Client: An arginine sits on a loop at this site on NsrR, an HTH-type transcriptional repressor from Bacteroidota, and I have a 94-residue minibinder aimed there.

The target sequence is: MKVLSQTSKYGIRALLYIVSNPSTGEYVSIGEITKELNLSFHFLTKIFRELTNKGILYSYRGPSGGIALAKPSDQIMLIDIVLALEGEDYFDNCLLGFPGCGVEKPCPVHNFWKGIKEDIKSHLCNTSLAQLGEKILAEEVRLFD

The starting binder is: NKYITDEQMDEANELYDKIYGGEEDEEAKLDLRFEMMYLNYLVNENKGGKEEVEVTDEMREILERLLEILDEFNGEEIEEEIKEAKELFEDILN

Predicted starting complex, target first:
């Protein structure tokens, strides 16, 4: 089941890695994150470029660049990351792929799908990076297999 | 075939710093930054302690994207730096 795109999945995992690994210094190397997540540098830079553009990350200028959180981790909610990477209209999609579902004539599952989307969105709105980072650091949950 | 020397990367990074410090569209500047970070990463990973690195297909793709990004820049204060950077990247590609 795919509730989130690969982009959002790895965007969230990358930020959780940052908040659950208090390394030296404020900035984290993108190369380090690529190795930890087993992802291409190109894929991660596309994610981080967008998160920087949306004010979730700072990028360090210069050839040895890295990234850092642009605001405290308790002020970065999962919804912020998902909307930054998927677009503000991510939760407007139709389960059956019909254009304008719910605006003109809804598809047969519109009401049930809307309810599920609102529940997902509410959870993402109420969950911060700090909350999840604390659970990872306390070893209550895992970020890796 | 073609190589990128330490001097060329130093020049590229110096030109990048001046161009990024100028007045241009912020999203375009972010594209420039992340492509430069990517190029530096690949060059360093492939250099193996030498003073130059052979240009890979992946590096060529980055250089072509850098040229496309710089084509969208039109700041008068950094016009010379943009020109020099384009010439440097074109020299590496040829």
């Amino acid at each position: 089941m795919k509730v989130l795109s690969q982009t959002s999945k790895y965007g969230i995992r990358a930020l959780l890695y940052i908040v659950s690994n208090p390394s030296t210094g404020e900035y984290v190397s993108i190369g380090e994150i690529t190795k930890e997540l087993n992802l291409s540098f190109h894929f991660l830079t596309k994610i981080f470029r967008e998160l920087t553009n949306k004010g979730i990350l700072y990028s360090y200028r210069g050839p040895s660049g890295g990234i850092a959180l642009a605001k405290p981790s308790d002020q970065i909610m999962l919804i912020d990351i998902v909307l930054a990477l998927e677009g503000e209209d991510y939760f407007d999609n139709c389960l059956l792929g019909f254009p304008g579902c719910g605006v003109e004539k809804p598809c047969p599952v519109h009401n049930f799908w809307k309810g599920i989307k609102e529940d997902i969105k509410s959870h993402l709105c109420n969950t911060s990076l700090a909350q999840l980072g604390e659970k990872i650091l306390a070893e209550e949950v895992r970020l890796f297999d | 075939n073609k190589y990128i020397t330490d001097e060329q990367m130093d020049e590229a990074n110096e030109l990048y710093d001046k161009i990024y410090g100028g007045e241009e569209d912020e999203e375009a500047k972010l594209d420039l930054r992340f492509e430069m970070m990517y190029l530096n990463y690949l060059v360093n990973e492939n250099k193996g302690g030498k003073e130059e690195v052979e240009v890979t297909d992946e590096m060529r793709e980055i250089l072509e994207r850098l040229l496309e990004i710089l084509d969208e820049f039109n700041g008068e204060e950094i016009e010379e730096e943009i020109k020099e950077a384009k010439e440097l990247f074109e020299d590496i590609l040829n």

Consultant: That arginine is R61. The structures are models, so every effect on binding is a prediction. The binder's first helix faces R61 and P63, while its second crosses the target's F41, T45, F48 and R49. Each variant is compared with the incumbent, the best design so far.

Client: What happens with Y16->Q and Y38->M?

Consultant: The variant scores below the starting design. In helix 1, Q16 gives up tyrosine's faint contact with target R61 and G62. In helix 2, M38 still rests against target F41 and H42 and adds T45, so the contacts offer no clear cause.

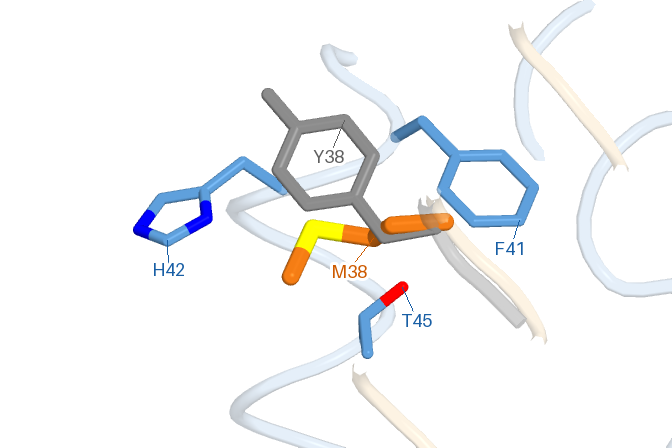
Y38->M beside target F41, H42 and T45, with the old side chain gray, the new one orange and target residues blue. Dashes in these pictures mark polar contacts in a single prediction; only those that persist from model to model count as bonds in the text.

Client: And L30->M with F34->Y?

Consultant: It comes out far behind in the prediction, with no reliable placement. Both sit in helix 2, where L30 meets target T52 and N53, and F34 nestles among target I30, T45, F48, R49, S59 and I67. That partly nonpolar pocket may have no room for a hydroxyl.

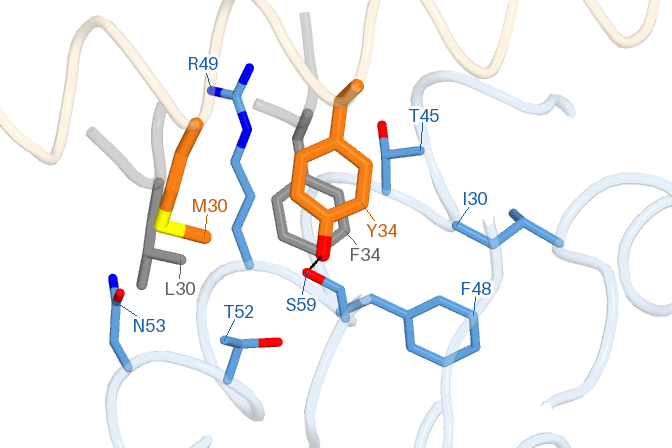
F34->Y and L30->M with target I30, T45, F48, R49, T52, N53 and S59.

Client: What about Y16->R, F34->G and M37->Y?

Consultant: Expect a much weaker binder; no convincing complex emerges. Glycine would empty the pocket and can destabilize a helix. Tyrosine might also crowd target I30 and G65, where M37 lies, and R16 could repel target R61.

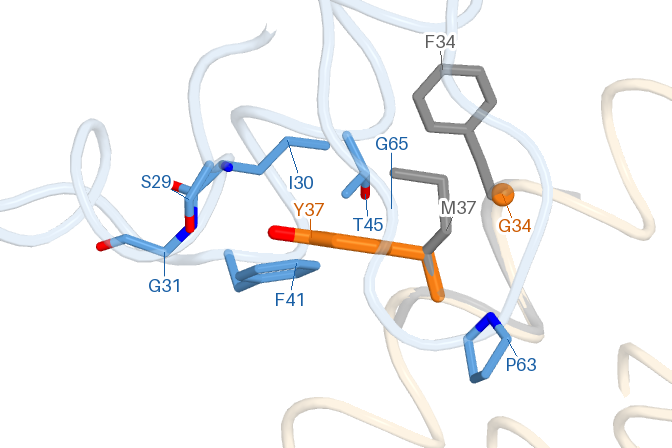
M37->Y and F34->G, overlaid on the incumbent's pose, near target I30, F41, T45 and G65.

Client: Y16->E with E72->K?

Consultant: The modelled interface improves, making this the incumbent. Neither E16 nor K72, in helix 3, holds a lasting target contact. Binder D17 gains a salt bridge to target R61, though N13 leaves target P63 and R33 loses its hydrogen bonds to target S59. Added negative charge near R61 may help indirectly.

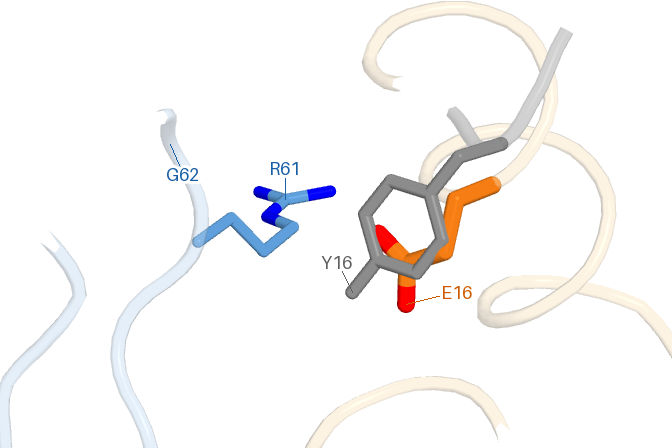
Y16->E near target R61 and G62.

Client: How about E16->Y, D17->E and R33->N?

Consultant: That scores far below the incumbent. Y16 leans on target R61, E17 keeps the salt bridge, and N33 hydrogen-bonds to target S59. Farther away, binder E27 loses its salt bridge and backbone hydrogen bond with target R49 and its contact with N53, which may outweigh those gains.

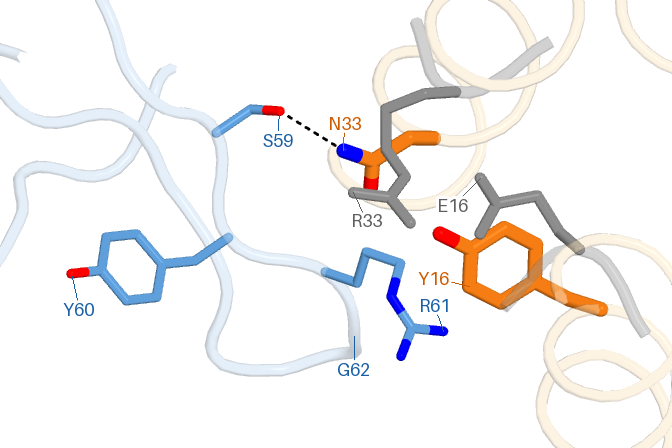
R33->N and E16->Y with target S59, Y60, R61 and G62.

Client: D31->P and N40->R?

Consultant: The modelled interface deteriorates sharply, leaving the binder's position uncertain. Proline removes D31's salt bridge to target R49 and probably distorts helix 2. Arginine also puts a long, charged chain where N40 rests on target P63.

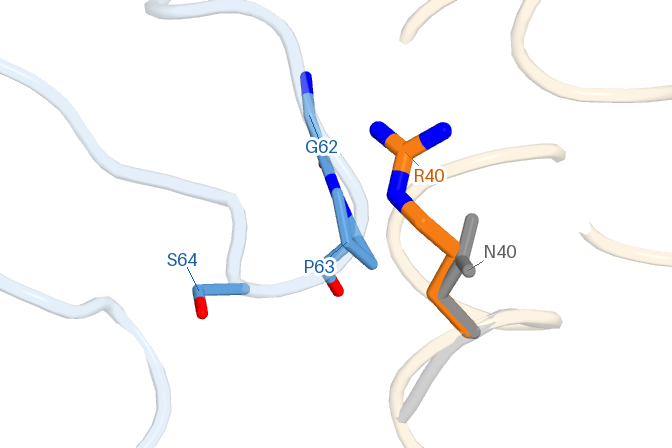
N40->R, overlaid on the incumbent's pose, near target G62, P63 and S64.

Client: What do F34->L and Y41->W do?

Consultant: They fall far behind in the prediction, without a dependable pose. Leucine stays hydrophobic but may underfill the pocket. Tryptophan may be too bulky where binder Y41 meets target F41.

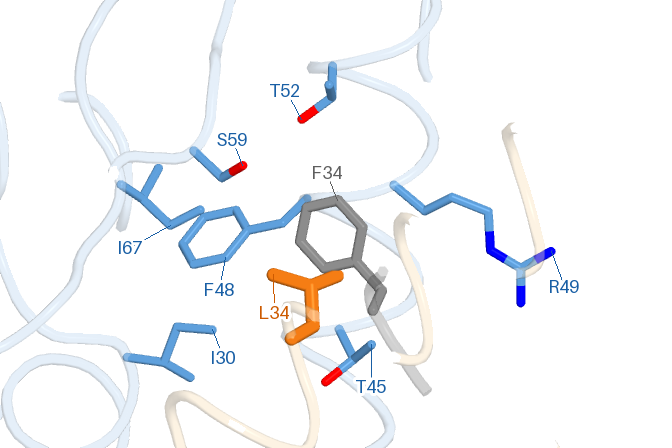
F34->L among target I30, T45, F48, R49, T52, S59 and I67.

Client: F34->Q with Y38->T?

Consultant: This is expected to be a far weaker binder, and it docks unreliably. Glutamine would bury polar atoms beside target F48, while short threonine may not reach target F41 and H42.

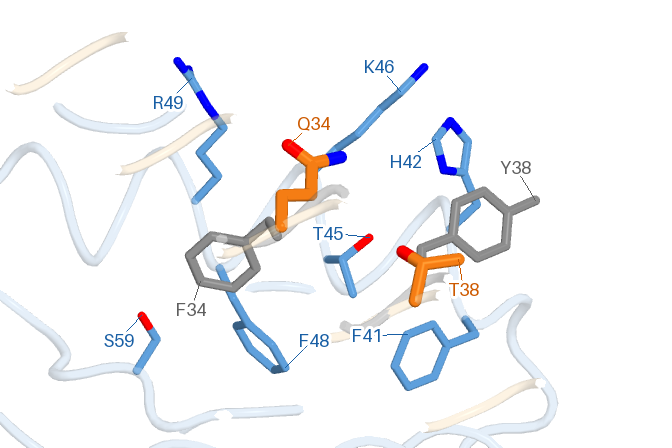
F34->Q and Y38->T near target F41, H42, T45, F48 and R49.

Client: N1->Q, Y38->E and D91->S?

Consultant: The prediction is about level, so the incumbent stays. E38 keeps tyrosine's contacts with target F41 and H42 and adds a hydrogen bond to H42, suggesting that a ring is optional here. Positions 1 and 91, near the binder's ends, have no stable target contact before or after.

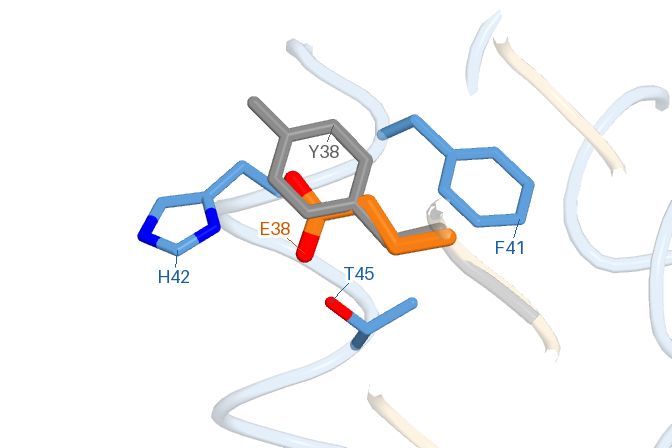
Y38->E beside target F41, H42 and T45.

Client: And N13->D, E27->G and F34->N?

Consultant: The variant scores far lower and has no trustworthy pose. N13 only grazes target P63, so the likelier causes are losing E27's salt bridge to target R49 and putting a small polar group in the pocket.

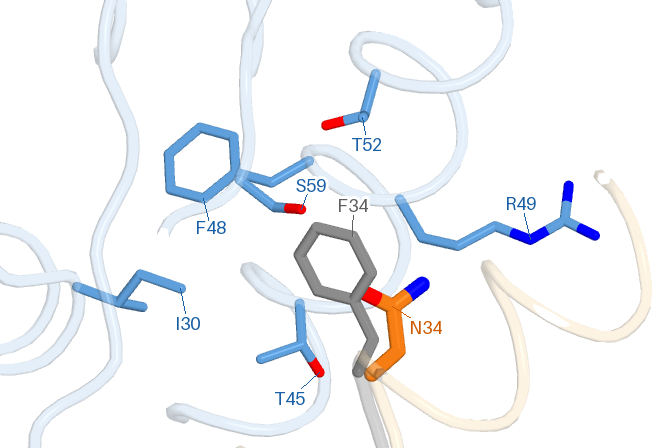
F34->N, overlaid on the incumbent's pose, among target I30, T45, F48, R49, T52 and S59.

Client: R33->Y with R65->M?

Consultant: It lands far behind in the prediction, with no settled binding mode. Tyrosine removes a positive charge beside target R61, but its rigid ring may fit poorly there. Binder R65, in helix 3, only brushes target H42, though its substitution could contribute.

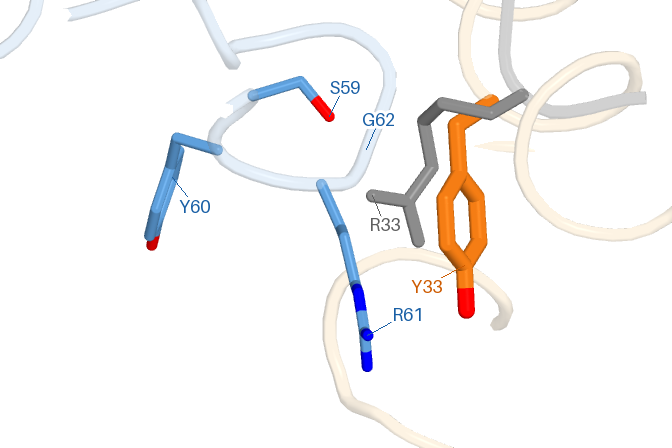
R33->Y near target S59, Y60, R61 and G62.

Client: What about N13->M, F34->L and Y41->R?

Consultant: A much weaker binder is predicted, with no credible placement. Leucine again replaces the pocket's ring, and arginine removes the aromatic partner of target F41. The effect of M13, near target P63, cannot be separated from these.

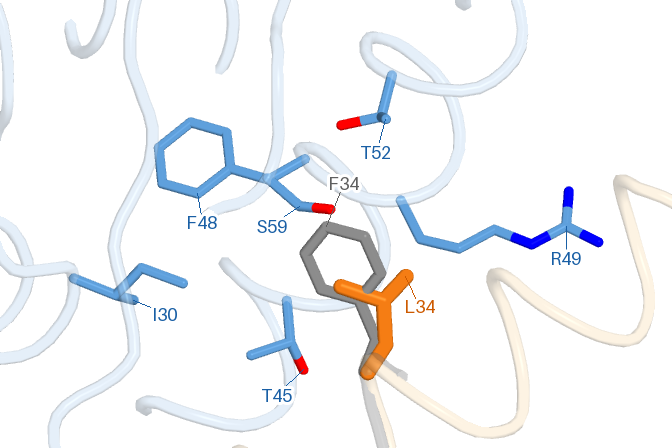
F34->L, overlaid on the incumbent's pose, among target I30, T45, F48, R49, T52 and S59.

Client: L30->K, F34->Q and Y38->W?

Consultant: The modelled interface deteriorates badly, and no clear pose remains. Glutamine again makes the pocket residue polar. Lysine trades leucine's contact with target T52 and N53 for a positive charge near R49, and tryptophan may crowd target H42.

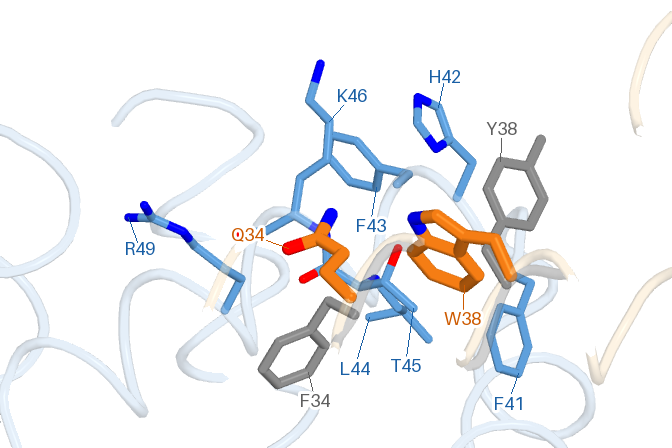
F34->Q and Y38->W, overlaid on the incumbent's pose, near target F41, H42, T45 and R49.

Client: D17->N with R33->N?

Consultant: This comes out ahead in the prediction and becomes the incumbent. N17 swaps the salt bridge to target R61 for a hydrogen bond. N33 removes the like charge beside R61 and hydrogen-bonds to target S59. Binder Y20 regains R61, and F34 and M37 reach target I30. Charge relief plausibly helps, but R33->N also appears in an earlier variant that scores far lower, so its partners seem to matter.

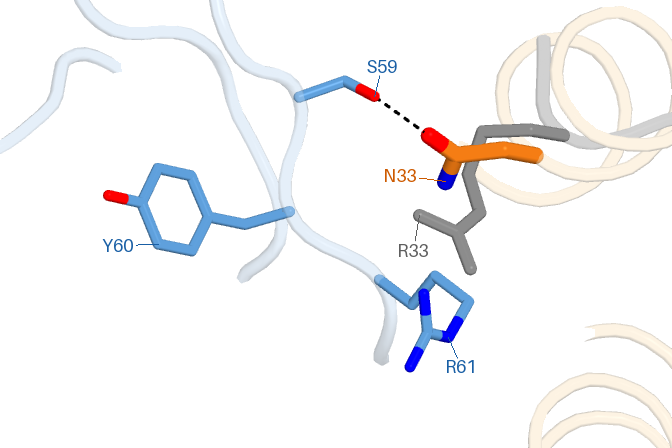
R33->N with target S59, Y60 and R61.

Client: E16->D, M37->Q and Y41->E?

Consultant: It scores far below the incumbent, despite new polar contacts. D16 forms a salt bridge with target R61, Q37 hydrogen-bonds to target S59 and the Y60 backbone, and E41 to target S29. Lost are M37's contacts with target I30, G65 and G66, and Y41's with target G31 and F41. Binder E27, L30 and F34 also shed contacts. The new bonds probably cannot repay the lost packing.

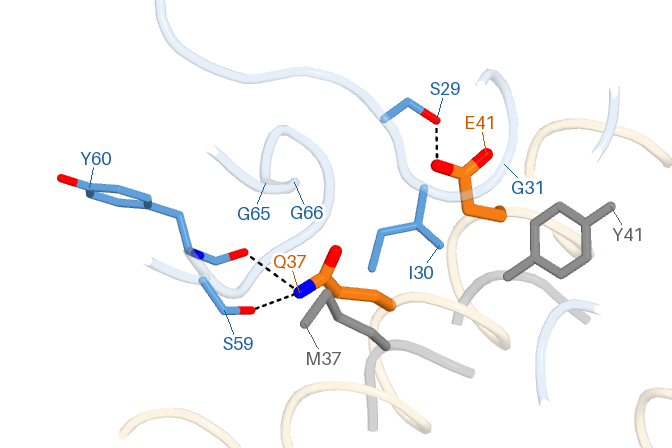
M37->Q and Y41->E with target S29, I30, G31, S59, Y60, G65 and G66.

Client: E24->G, Y38->E and E51->K?

Consultant: A stronger binder is expected, and it takes over as incumbent. E38 again keeps target F41 and H42 and adds the hydrogen bond to H42, while binder L30 gains target R49. Positions 24 and 51 lie in loops, without lasting target contacts either way. Since Y38->E earlier belongs to a level variant, the loop substitutions or the changed background may contribute.

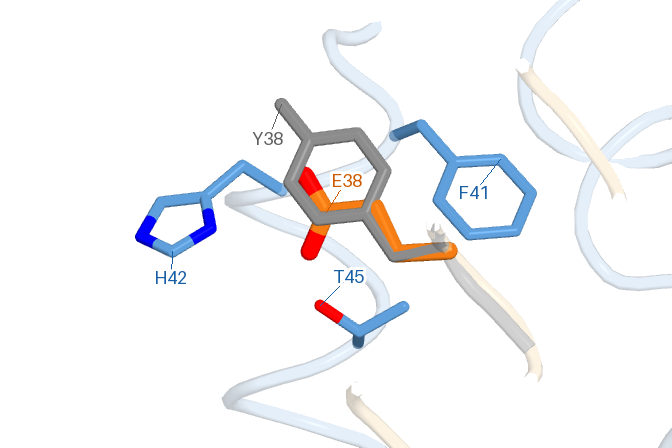
Y38->E beside target F41, H42 and T45.

Client: F34->H, E38->R and R65->W?

Consultant: That falls far behind in the prediction, and the binder cannot be placed reliably. Histidine offers the pocket a smaller, more polar ring. R38 replaces the hydrogen-bond acceptor for target H42, and W65 adds bulk nearby.

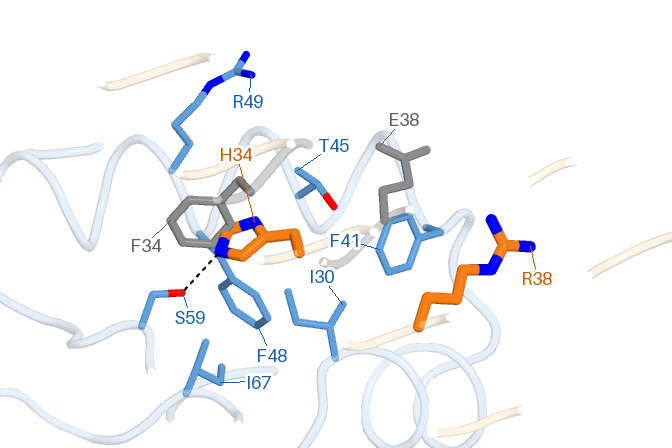
F34->H and E38->R near target I30, F41, T45, F48, R49, S59 and I67.

Client: Which design is best overall?

Consultant: The one carrying Y16->E, D17->N, E24->G, R33->N, Y38->E, E51->K and E72->K. It scores far above the start, with a confidently modelled interface.

Its sequence is: NKYITDEQMDEANELENKIYGGEGDEEAKLDLNFEMMELNYLVNENKGGKKEVEVTDEMREILERLLEILDKFNGEEIEEEIKEAKELFEDILN

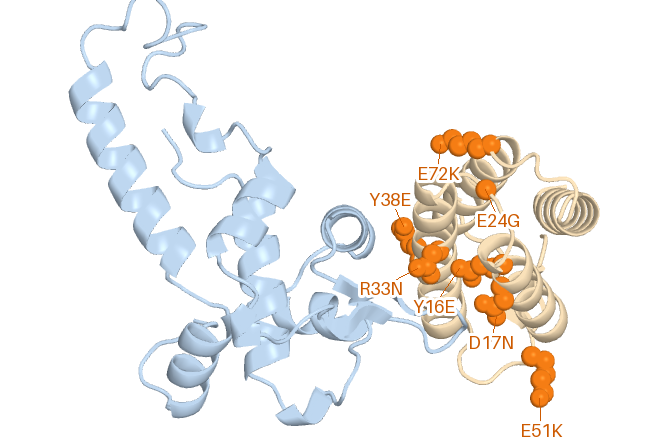
The final complex, with the target pale blue, the binder pale orange and side chains that differ from the start as orange spheres.

Client: So what does this target want?

Consultant: The predictions favor phenylalanine at binder position 34, in the pocket around target F48. Every variant replacing it scores far lower, although each carries other substitutions too. Around it, they favor hydrophobic L30 and M37, aromatic Y41 against target F41, and acidic E27 and D31 paired with target R49.

Near target R61, they favor E16, N17 and Y20 together with a small, neutral N33 that reaches target S59. Position 38 accepts a glutamate bonded to target H42. They argue against proline or glycine in helix 2, extra positive charge near the target's arginines, and trading nonpolar packing for polar bonds.